Biochemist: The target is a DUF1033 domain-containing protein from Bacillales: MYMYKIIYMKADYEPWWQFDGWEEYIVSTKQFDTEQQFQMALNHLLAQFRNKYEFEAHKNERFYAFWSEDECEFCEACDDDAQIYHGIIVLTPEAITR

The starting antibody Fv, numbered sequentially along each chain, is: VH: QVQLVESGGGVVQPGRSLRLSCAASGFTFSSYFMHWVRQAPGKGLEWVAVIGLVPGMEYYADSVKGRFTISRDNSKNTLYLQMNSLRAEDTAVYYCARALSTKSKAELALAIWGQGTMVTVSS VL: DIQMTQSPSTLSASVGDRVTITCRASQSVYKLLAWYQQKPGKAPKLLIYKASTLQSGVPLRFSGSGSGTEFTLTISSLQPDDFATYYCQQLYHGFTFGQGTKVEIK

Predicted structure:
Amino acid sequence: MYMYKIIYMKADYEPWWQFDGWEEYIVSTKQFDTEQQFQMALNHLLAQFRNKYEFEAHKNERFYAFWSEDECEFCEACDDDAQIYHGIIVLTPEAITR
Amino acid sequence: QVQLVESGGGVVQPGRSLRLSCAASGFTFSSYFMHWVRQAPGKGLEWVAVIGLVPGMEYYADSVKGRFTISRDNSKNTLYLQMNSLRAEDTAVYYCARALSTKSKAELALAIWGQGTMVTVSS
Amino acid sequence: DIQMTQSPSTLSASVGDRVTITCRASQSVYKLLAWYQQKPGKAPKLLIYKASTLQSGVPLRFSGSGSGTEFTLTISSLQPDDFATYYCQQLYHGFTFGQGTKVEIK
Repeated sequence: MYMYKIIYMKADYEPWWQFDGWEEYIVSTKQFDTEQQFQMALNHLLAQFRNKYEFEAHKNERFYAFWSEDECEFCEACDDDAQIYHGIIVLTPEAITR
Repeated sequence: QVQLVESGGGVVQPGRSLRLSCAASGFTFSSYFMHWVRQAPGKGLEWVAVIGLVPGMEYYADSVKGRFTISRDNSKNTLYLQMNSLRAEDTAVYYCARALSTKSKAELALAIWGQGTMVTVSS
Repeated sequence: DIQMTQSPSTLSASVGDRVTITCRASQSVYKLLAWYQQKPGKAPKLLIYKASTLQSGVPLRFSGSGSGTEFTLTISSLQPDDFATYYCQQLYHGFTFGQGTKVEIK
């Protein structure tokens, strides 16, 4: 059984890299039974984030990254500040089979 | 021994297509990000593309976007570069390269390199 | 696009000299920077990643420093094996190389 999912994550890299342990940075996951419910929720979330953040990039309508240059946090592993990204991952029955 | 071997280079006319291959051995190919980098004769390095571990994780330099496609076949331990609509400025040695690790953006740096294959686009 | 500018383009030095190569980014790349060495007719070799982390097997005379927009590669005492072209690469947004710095025998 395949579902529609929207995953929101917050990390110091864009969501499409999915580096080791990326699941630790998931903030929320929402599931939808229908394409209509999913599309309405995705459109709303994207509109909200486009209003809130200065920059956006996306890949294949599966991965979205939103950020503002003034949002960075000290990264002890990097021994430096790191850019913070608000990542959205879209899972659909079609995206899963690709 | 960890090894990358490129093949498929040659002389082609502008507007034609060419497919490069990179055969990997000595490591778990499916576990690494893979890159293509090119170098025109007497010029510097130019990054071309990277492919990640799951479908849909490909990223391209603007100079090749829409014309080149990076792909991989993990069952054959082989990386590919499909080059369409070739131009004279695509003339270069093409290297395949393996990223250092899957842990961070800094470790997408290119730890292992092949010896390259020459592509000449000339009428 | 993030532009990477190296200086100098060419550097003449003698064995034993301290050599410093600078790489400047058009915007902050934090510490997401790597350095490579390339000899004529050969593939590049990774020297440094994360701005200052030395790759395994690279001699200790090589070091890297910097963050943000300005980075340096230093060879503390140049050896005959070090005459080569050096490239920086940012890994923040994209994978842009600098234009290279050729280190030649004086």

Structural biologist: All structures and binding effects here are computed predictions, not measurements.

Biochemist: The first trial swaps heavy-chain F to W at position 33, in CDR-H1, where F rests against target W17 and F19. I need a binder at least as good as the starting design. Does this clear that bar?

Structural biologist: No, it is predicted to fall far short. W keeps target W17 but loses F19, and light-chain H93 loses its hydrogen bond to target Y85. The larger ring probably cannot settle against both aromatics.

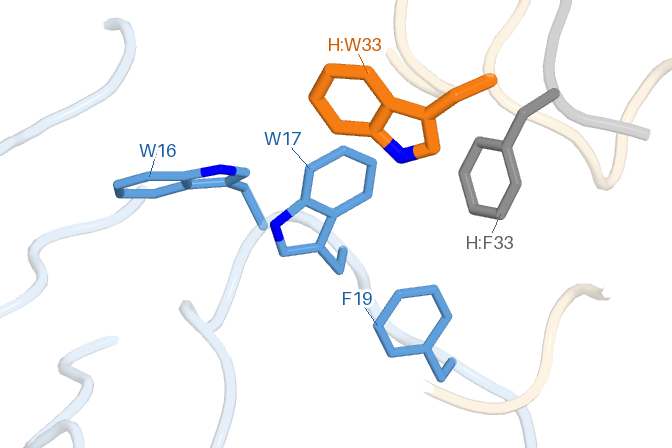
Heavy-chain F to W at position 33 near target W16, W17 and F19, with the old side chain gray, the new one orange and target residues blue. These views use one predicted model apiece and draw its polar contacts as dashes; the text follows the consensus of the predictions, so the two can differ.

Biochemist: Evaluate heavy-chain M to V at position 57, in CDR-H2, where M touches target W16 and W17. Better, worse or equivalent?

Structural biologist: About equivalent in the predictions. V keeps target W16 and trades W17 for F63, while heavy-chain P55 loses target R98. One hydrophobic contact may offset another. The starting design remains the current lead.

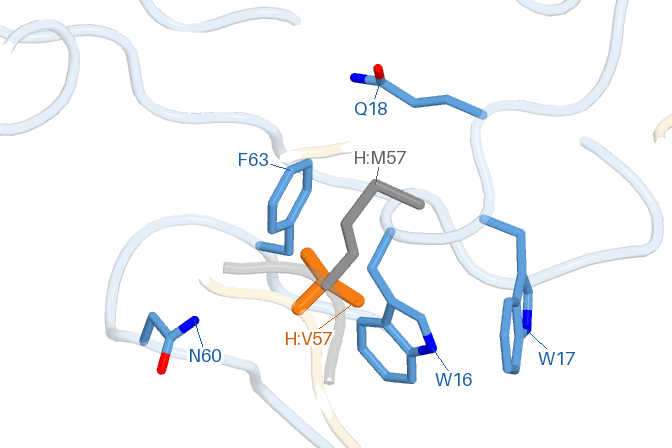
Heavy-chain M to V at position 57, with target W16, W17 and F63.

Biochemist: Now two heavy-chain swaps: F to L at position 33, against target W17 and F19, and S to D at position 104, in CDR-H3, where S only grazes target F19. Would this outcompete the current lead?

Structural biologist: No, it is expected to lose. L retains only target W17, D still grazes F19, and heavy-chain P55 loses target R98. Both replacements at position 33 give up F19, suggesting F fits best, though D may share the blame here.

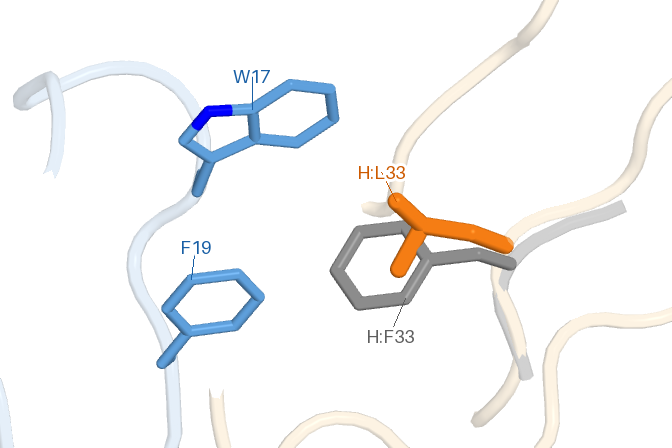
Heavy-chain F to L at position 33, with target W17 and F19.

Biochemist: Heavy-chain Y59, in CDR-H2, leans on target K59. Does Y to F at position 59 improve recognition?

Structural biologist: Yes, predicted recognition improves, and this becomes the current lead. F touches target W16 as well as K59. Target K59 also gains contact with heavy-chain M57 and a hydrogen bond to the heavy-chain E58 backbone, and heavy-chain K105 bonds to target Y85. Heavy-chain P55 loses target R98, and light-chain K31 its salt bridge to target D79. Removing the hydroxyl probably lets the ring settle into nonpolar surroundings.

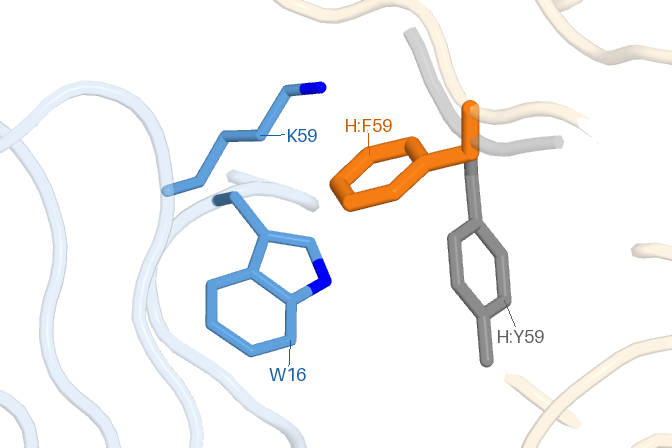
Heavy-chain Y to F at position 59, with target W16 and K59.

Biochemist: Heavy-chain L108, in CDR-H3, sits against target W17 and F19. Does L to M at position 108 cost us anything?

Structural biologist: No real cost; modelled binding holds. M reaches both rings, presumably because it is similarly sized, hydrophobic and flexible. The current lead keeps L.

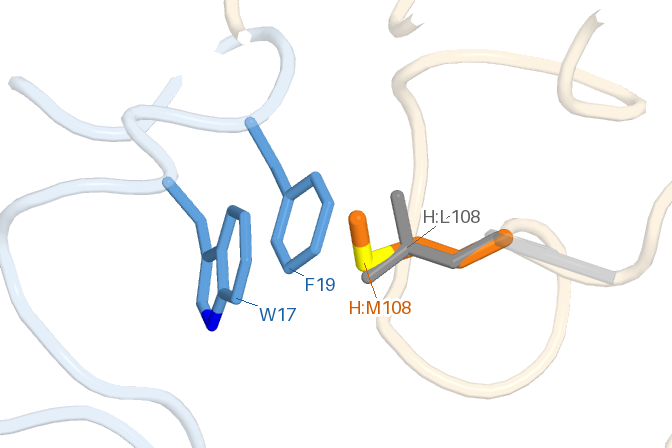
Heavy-chain L to M at position 108, with target W17 and F19.

Biochemist: Take heavy-chain S to W at position 104, where S just brushes target F19. Is that at least as good as the current lead?

Structural biologist: No, it falls far short in the predictions. The variant has no reliable placement, so its contacts cannot explain why. My guess is that the loop cannot accommodate such bulk.

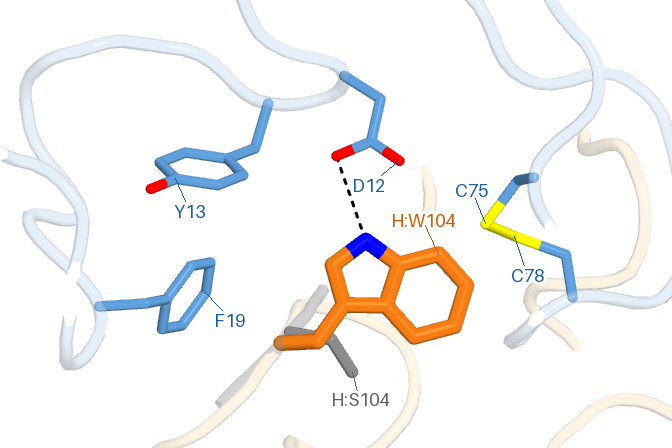
Heavy-chain S to W at position 104, with target Y13, F19 and C78.

Biochemist: How do you rate heavy-chain F to N at position 59, where F contacts target W16 and K59?

Structural biologist: A worse binder, as computed. N hydrogen-bonds to target K59 but leaves W16. Light-chain K31 regains its salt bridge to target D79, while light-chain Y30 loses a hydrogen bond to target Q83. A polar contact apparently cannot replace the ring's packing.

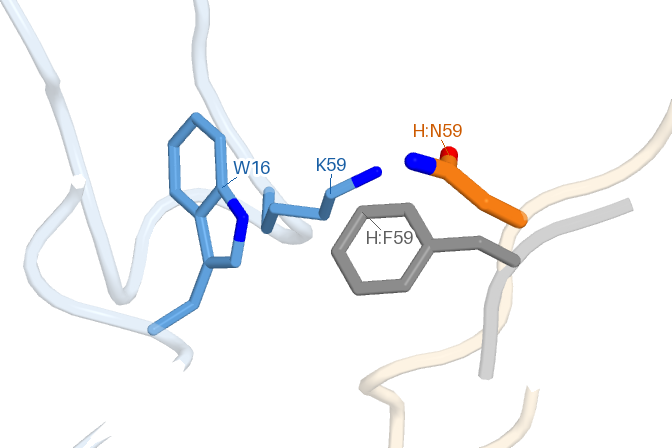
Heavy-chain F to N at position 59, with target W16 and K59.

Biochemist: This trial pairs heavy-chain K to E at position 103 with light-chain H to D at position 93. That K, in CDR-H3, skims target F19 and D20; the H, in CDR-L3, touches target W67 and hydrogen-bonds to Y85. Would the pair beat the current lead?

Structural biologist: No, it is predicted to lose. E puts negative charge near target D20, and D makes no stable contact. Hydrogen bonds to target R62, Y85 and A77 vanish elsewhere, though light-chain Y30 picks up target C72. Repulsion and the missing histidine ring are both plausible causes, and this trial cannot separate them.

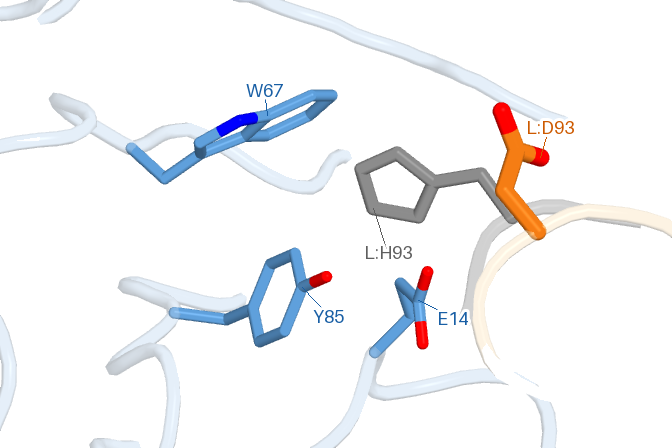
Light-chain H to D at position 93, with target E14, W67 and Y85.

Biochemist: Does heavy-chain L to I at position 108, where L meets target W17 and F19, improve recognition?

Structural biologist: No, modelled recognition worsens. I holds only target F19, and heavy-chain K105 loses target Y13. Since L and M both reach W17, branching next to the backbone is probably the wrong shape here.

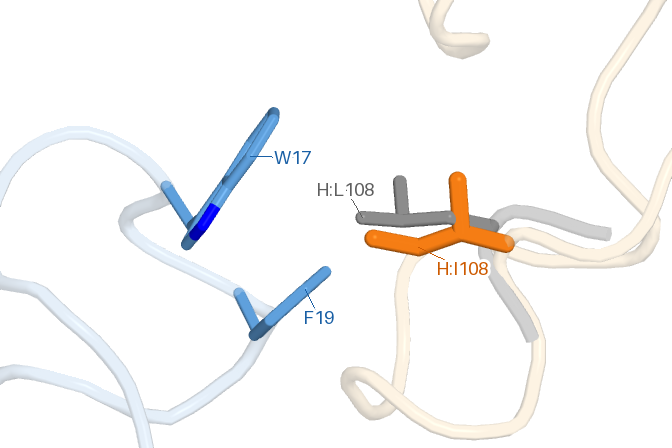
Heavy-chain L to I at position 108, with target W17 and F19.

Biochemist: Consider heavy-chain P to V at position 55, in CDR-H2, with K to R at position 105, in CDR-H3. The P backbone hydrogen-bonds to target R62. K lies along target Y13 and F19, forms a salt bridge with E14 and hydrogen-bonds to Y85. Do these cost us anything?

Structural biologist: Yes, a great deal of predicted binding. V has no lasting contact. R keeps target E14 and F19 but loses Y13 and Y85, while light-chain Y30 gains target C72. Proline may shape its loop, and lysine may fit where broader arginine cannot, but neither swap is isolated.

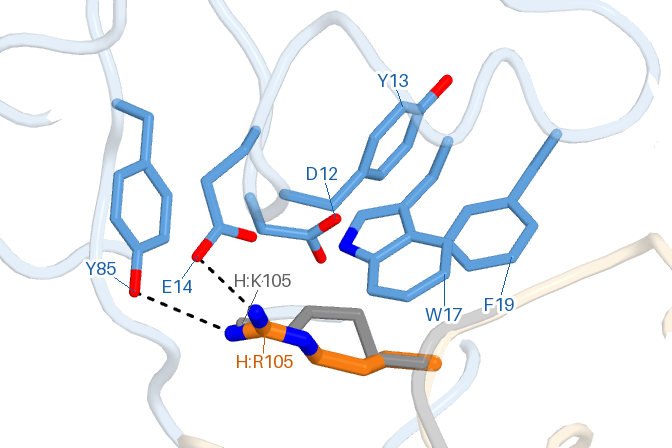
Heavy-chain K to R at position 105, with target Y13, E14, F19 and Y85.

Biochemist: Heavy-chain T102, in CDR-H3, hydrogen-bonds to target D20 both backbone to backbone and through a side chain. Does T to Y at position 102 at least match the current lead?

Structural biologist: No, it is computed to fall short. The backbone bond survives, but the other gives way to simple contact with target D20. Threonine's short reach likely places its hydroxyl where the aspartate can use it.

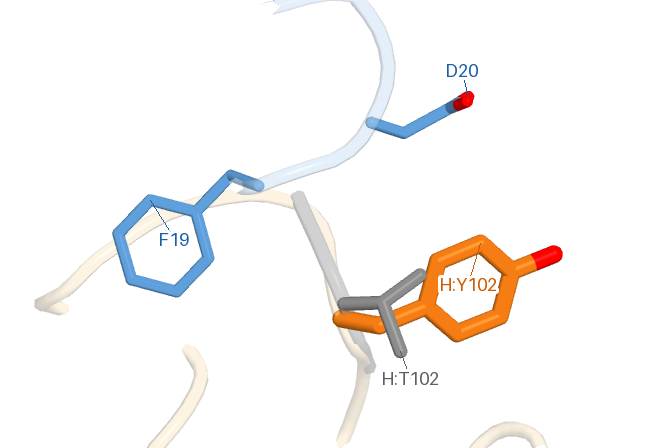
Heavy-chain T to Y at position 102, with target F19 and D20.

Biochemist: Evaluate heavy-chain S to Y at position 104, where S makes only glancing contact with target F19.

Structural biologist: A far worse binder in the predictions. Y reaches target A77, and heavy-chain A106 and light-chain K50 meet target C78, but heavy-chain L108 loses target W17. Together with the W result, this suggests that a large ring here displaces the loop from more valuable contacts.

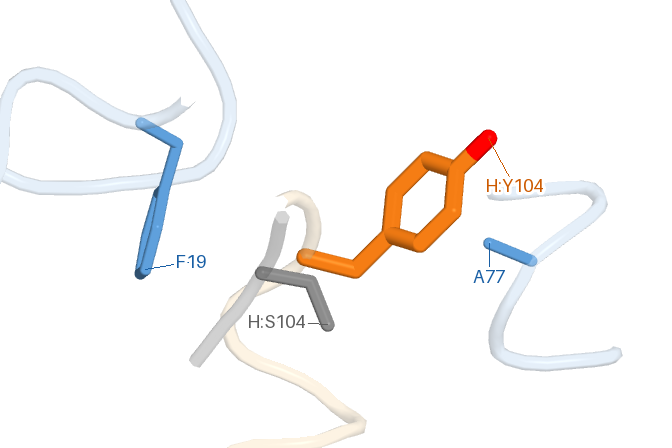
Heavy-chain S to Y at position 104, with target F19 and A77.

Biochemist: Next come heavy-chain P to W at position 55 and K to W at position 105, replacing the partner of target R62 and the partner of target Y13, E14, F19 and Y85. Would this outcompete the current lead?

Structural biologist: No, it is expected to lose badly. Heavy-chain W55 keeps the backbone bond and rests against target R62 and R98. Heavy-chain W105 touches target Y13, W17 and F19 but loses E14 and Y85. Light-chain contacts around target D79 and D80 rearrange, and light-chain Y30 leaves target Q83. Extra packing seemingly cannot repay the lost polar contacts, though either swap could be responsible.

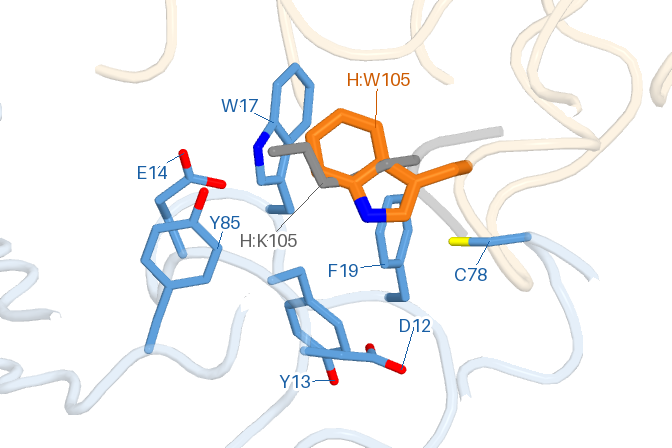
Heavy-chain K to W at position 105, with target Y13, E14, W17, F19 and Y85.

Biochemist: Now heavy-chain E to D at position 58, in CDR-H2, joins light-chain Y to F at position 92, in CDR-L3. The E backbone hydrogen-bonds to target K59, and Y both touches and hydrogen-bonds to target Q83. Does recognition improve?

Structural biologist: Yes, predicted recognition improves, and both swaps enter the current lead. D keeps the backbone bond, and F stays against target Q83 without the hydrogen bond. That hydroxyl seems dispensable, but the contacts do not explain the gain, and neither swap can take sole credit.

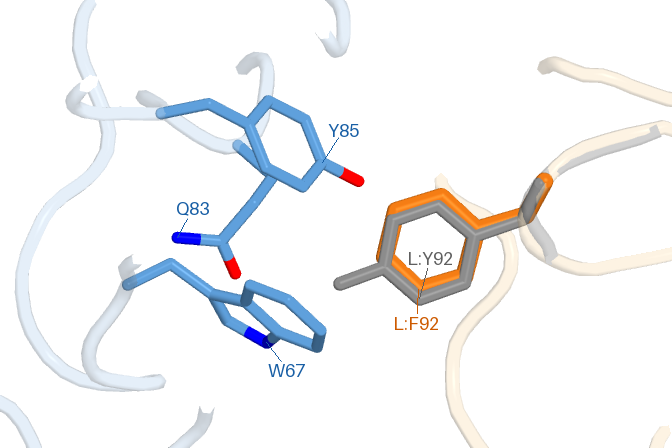
Light-chain Y to F at position 92, with target W67, Q83 and Y85.

Biochemist: Heavy-chain F59 now nestles against target W16, W17 and K59. Does going back, F to Y at position 59, cost anything?

Structural biologist: Yes, modelled binding is lost. Y retains only target K59. Heavy-chain M57 gains target W17 but loses K59 and F63, and heavy-chain D58 loses its backbone bond. Again, the hydroxyl appears to keep the ring from the tryptophans.

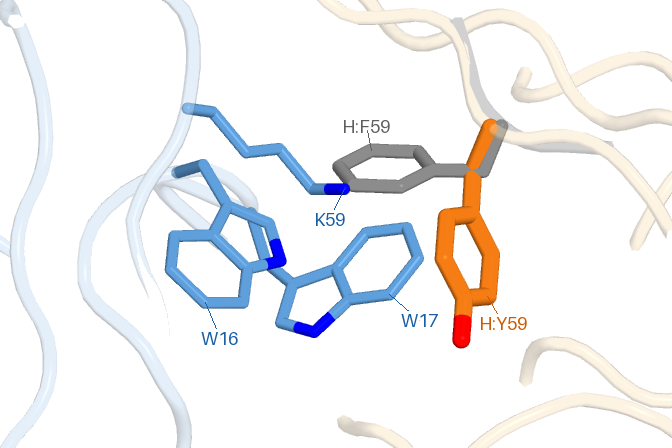
Heavy-chain F to Y at position 59, with target W16, W17 and K59.

Biochemist: In this background, does heavy-chain F to N at position 59, replacing the ring against target W16, W17 and K59, keep up with the current lead?

Structural biologist: No, it is predicted to fall far behind. N hardly reaches target K59, and the hydrogen bonds from heavy-chain D58 to target K59 and light-chain Y30 to target Q83 disappear. The penalty may be larger now because F has more packing to lose.

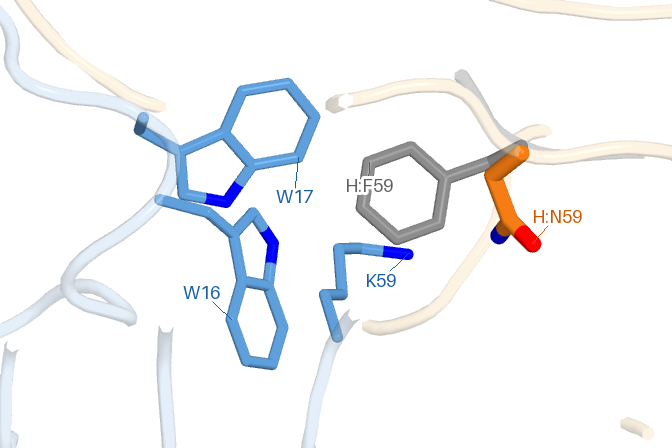
Heavy-chain F to N at position 59, with target W16, W17 and K59.

Biochemist: Heavy-chain M57 now touches target W16, K59, N60 and F63. Is M to V at position 57 better, worse or equivalent?

Structural biologist: Roughly equivalent again, as computed, so M stays. V keeps target W16 and F63, and heavy-chain D58 gains a salt bridge to target K59, perhaps offsetting the lost contacts.

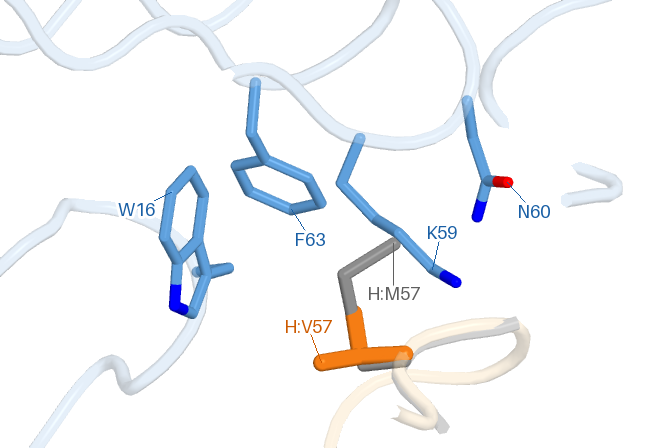
Heavy-chain M to V at position 57, with target W16, K59, N60 and F63.

Biochemist: Which design is best overall?

Structural biologist: The one with heavy-chain E to D at position 58 and Y to F at position 59, plus light-chain Y to F at position 92. It has a confidently modelled interface and is predicted to bind far better than the start: VH: QVQLVESGGGVVQPGRSLRLSCAASGFTFSSYFMHWVRQAPGKGLEWVAVIGLVPGMDFYADSVKGRFTISRDNSKNTLYLQMNSLRAEDTAVYYCARALSTKSKAELALAIWGQGTMVTVSS VL: DIQMTQSPSTLSASVGDRVTITCRASQSVYKLLAWYQQKPGKAPKLLIYKASTLQSGVPLRFSGSGSGTEFTLTISSLQPDDFATYYCQQLFHGFTFGQGTKVEIK

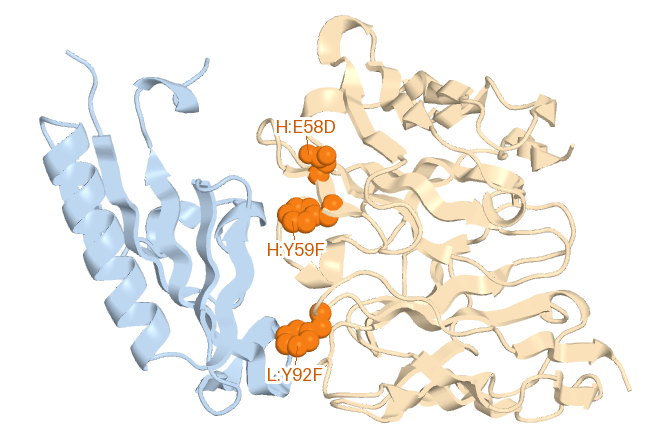
The whole final complex, with the target pale blue, the binder pale orange and side chains that differ from the start as orange spheres.

Biochemist: What does this target want from a binder?

Structural biologist: The predictions favor well-fitted hydrophobic side chains against target W16, W17 and F19: F at heavy-chain positions 33 and 59, M or V at 57, and L or M at 108. Light-chain F95 also covers target W17, though no trial varies it.

Around that patch, they favor heavy-chain T102 bonding to target D20, heavy-chain K105 reaching target E14 and Y85, and light-chain H93 against target W67 and Y85, although the last two are changed only in pairs. Heavy-chain D58 and light-chain F92 are favored together, beside target K59 and Q83.

On the heavy chain, they argue against W at 33, polar groups at 59, Y at 102, large rings at 104, I at 108 and, tentatively, an acid at 103 near target D20.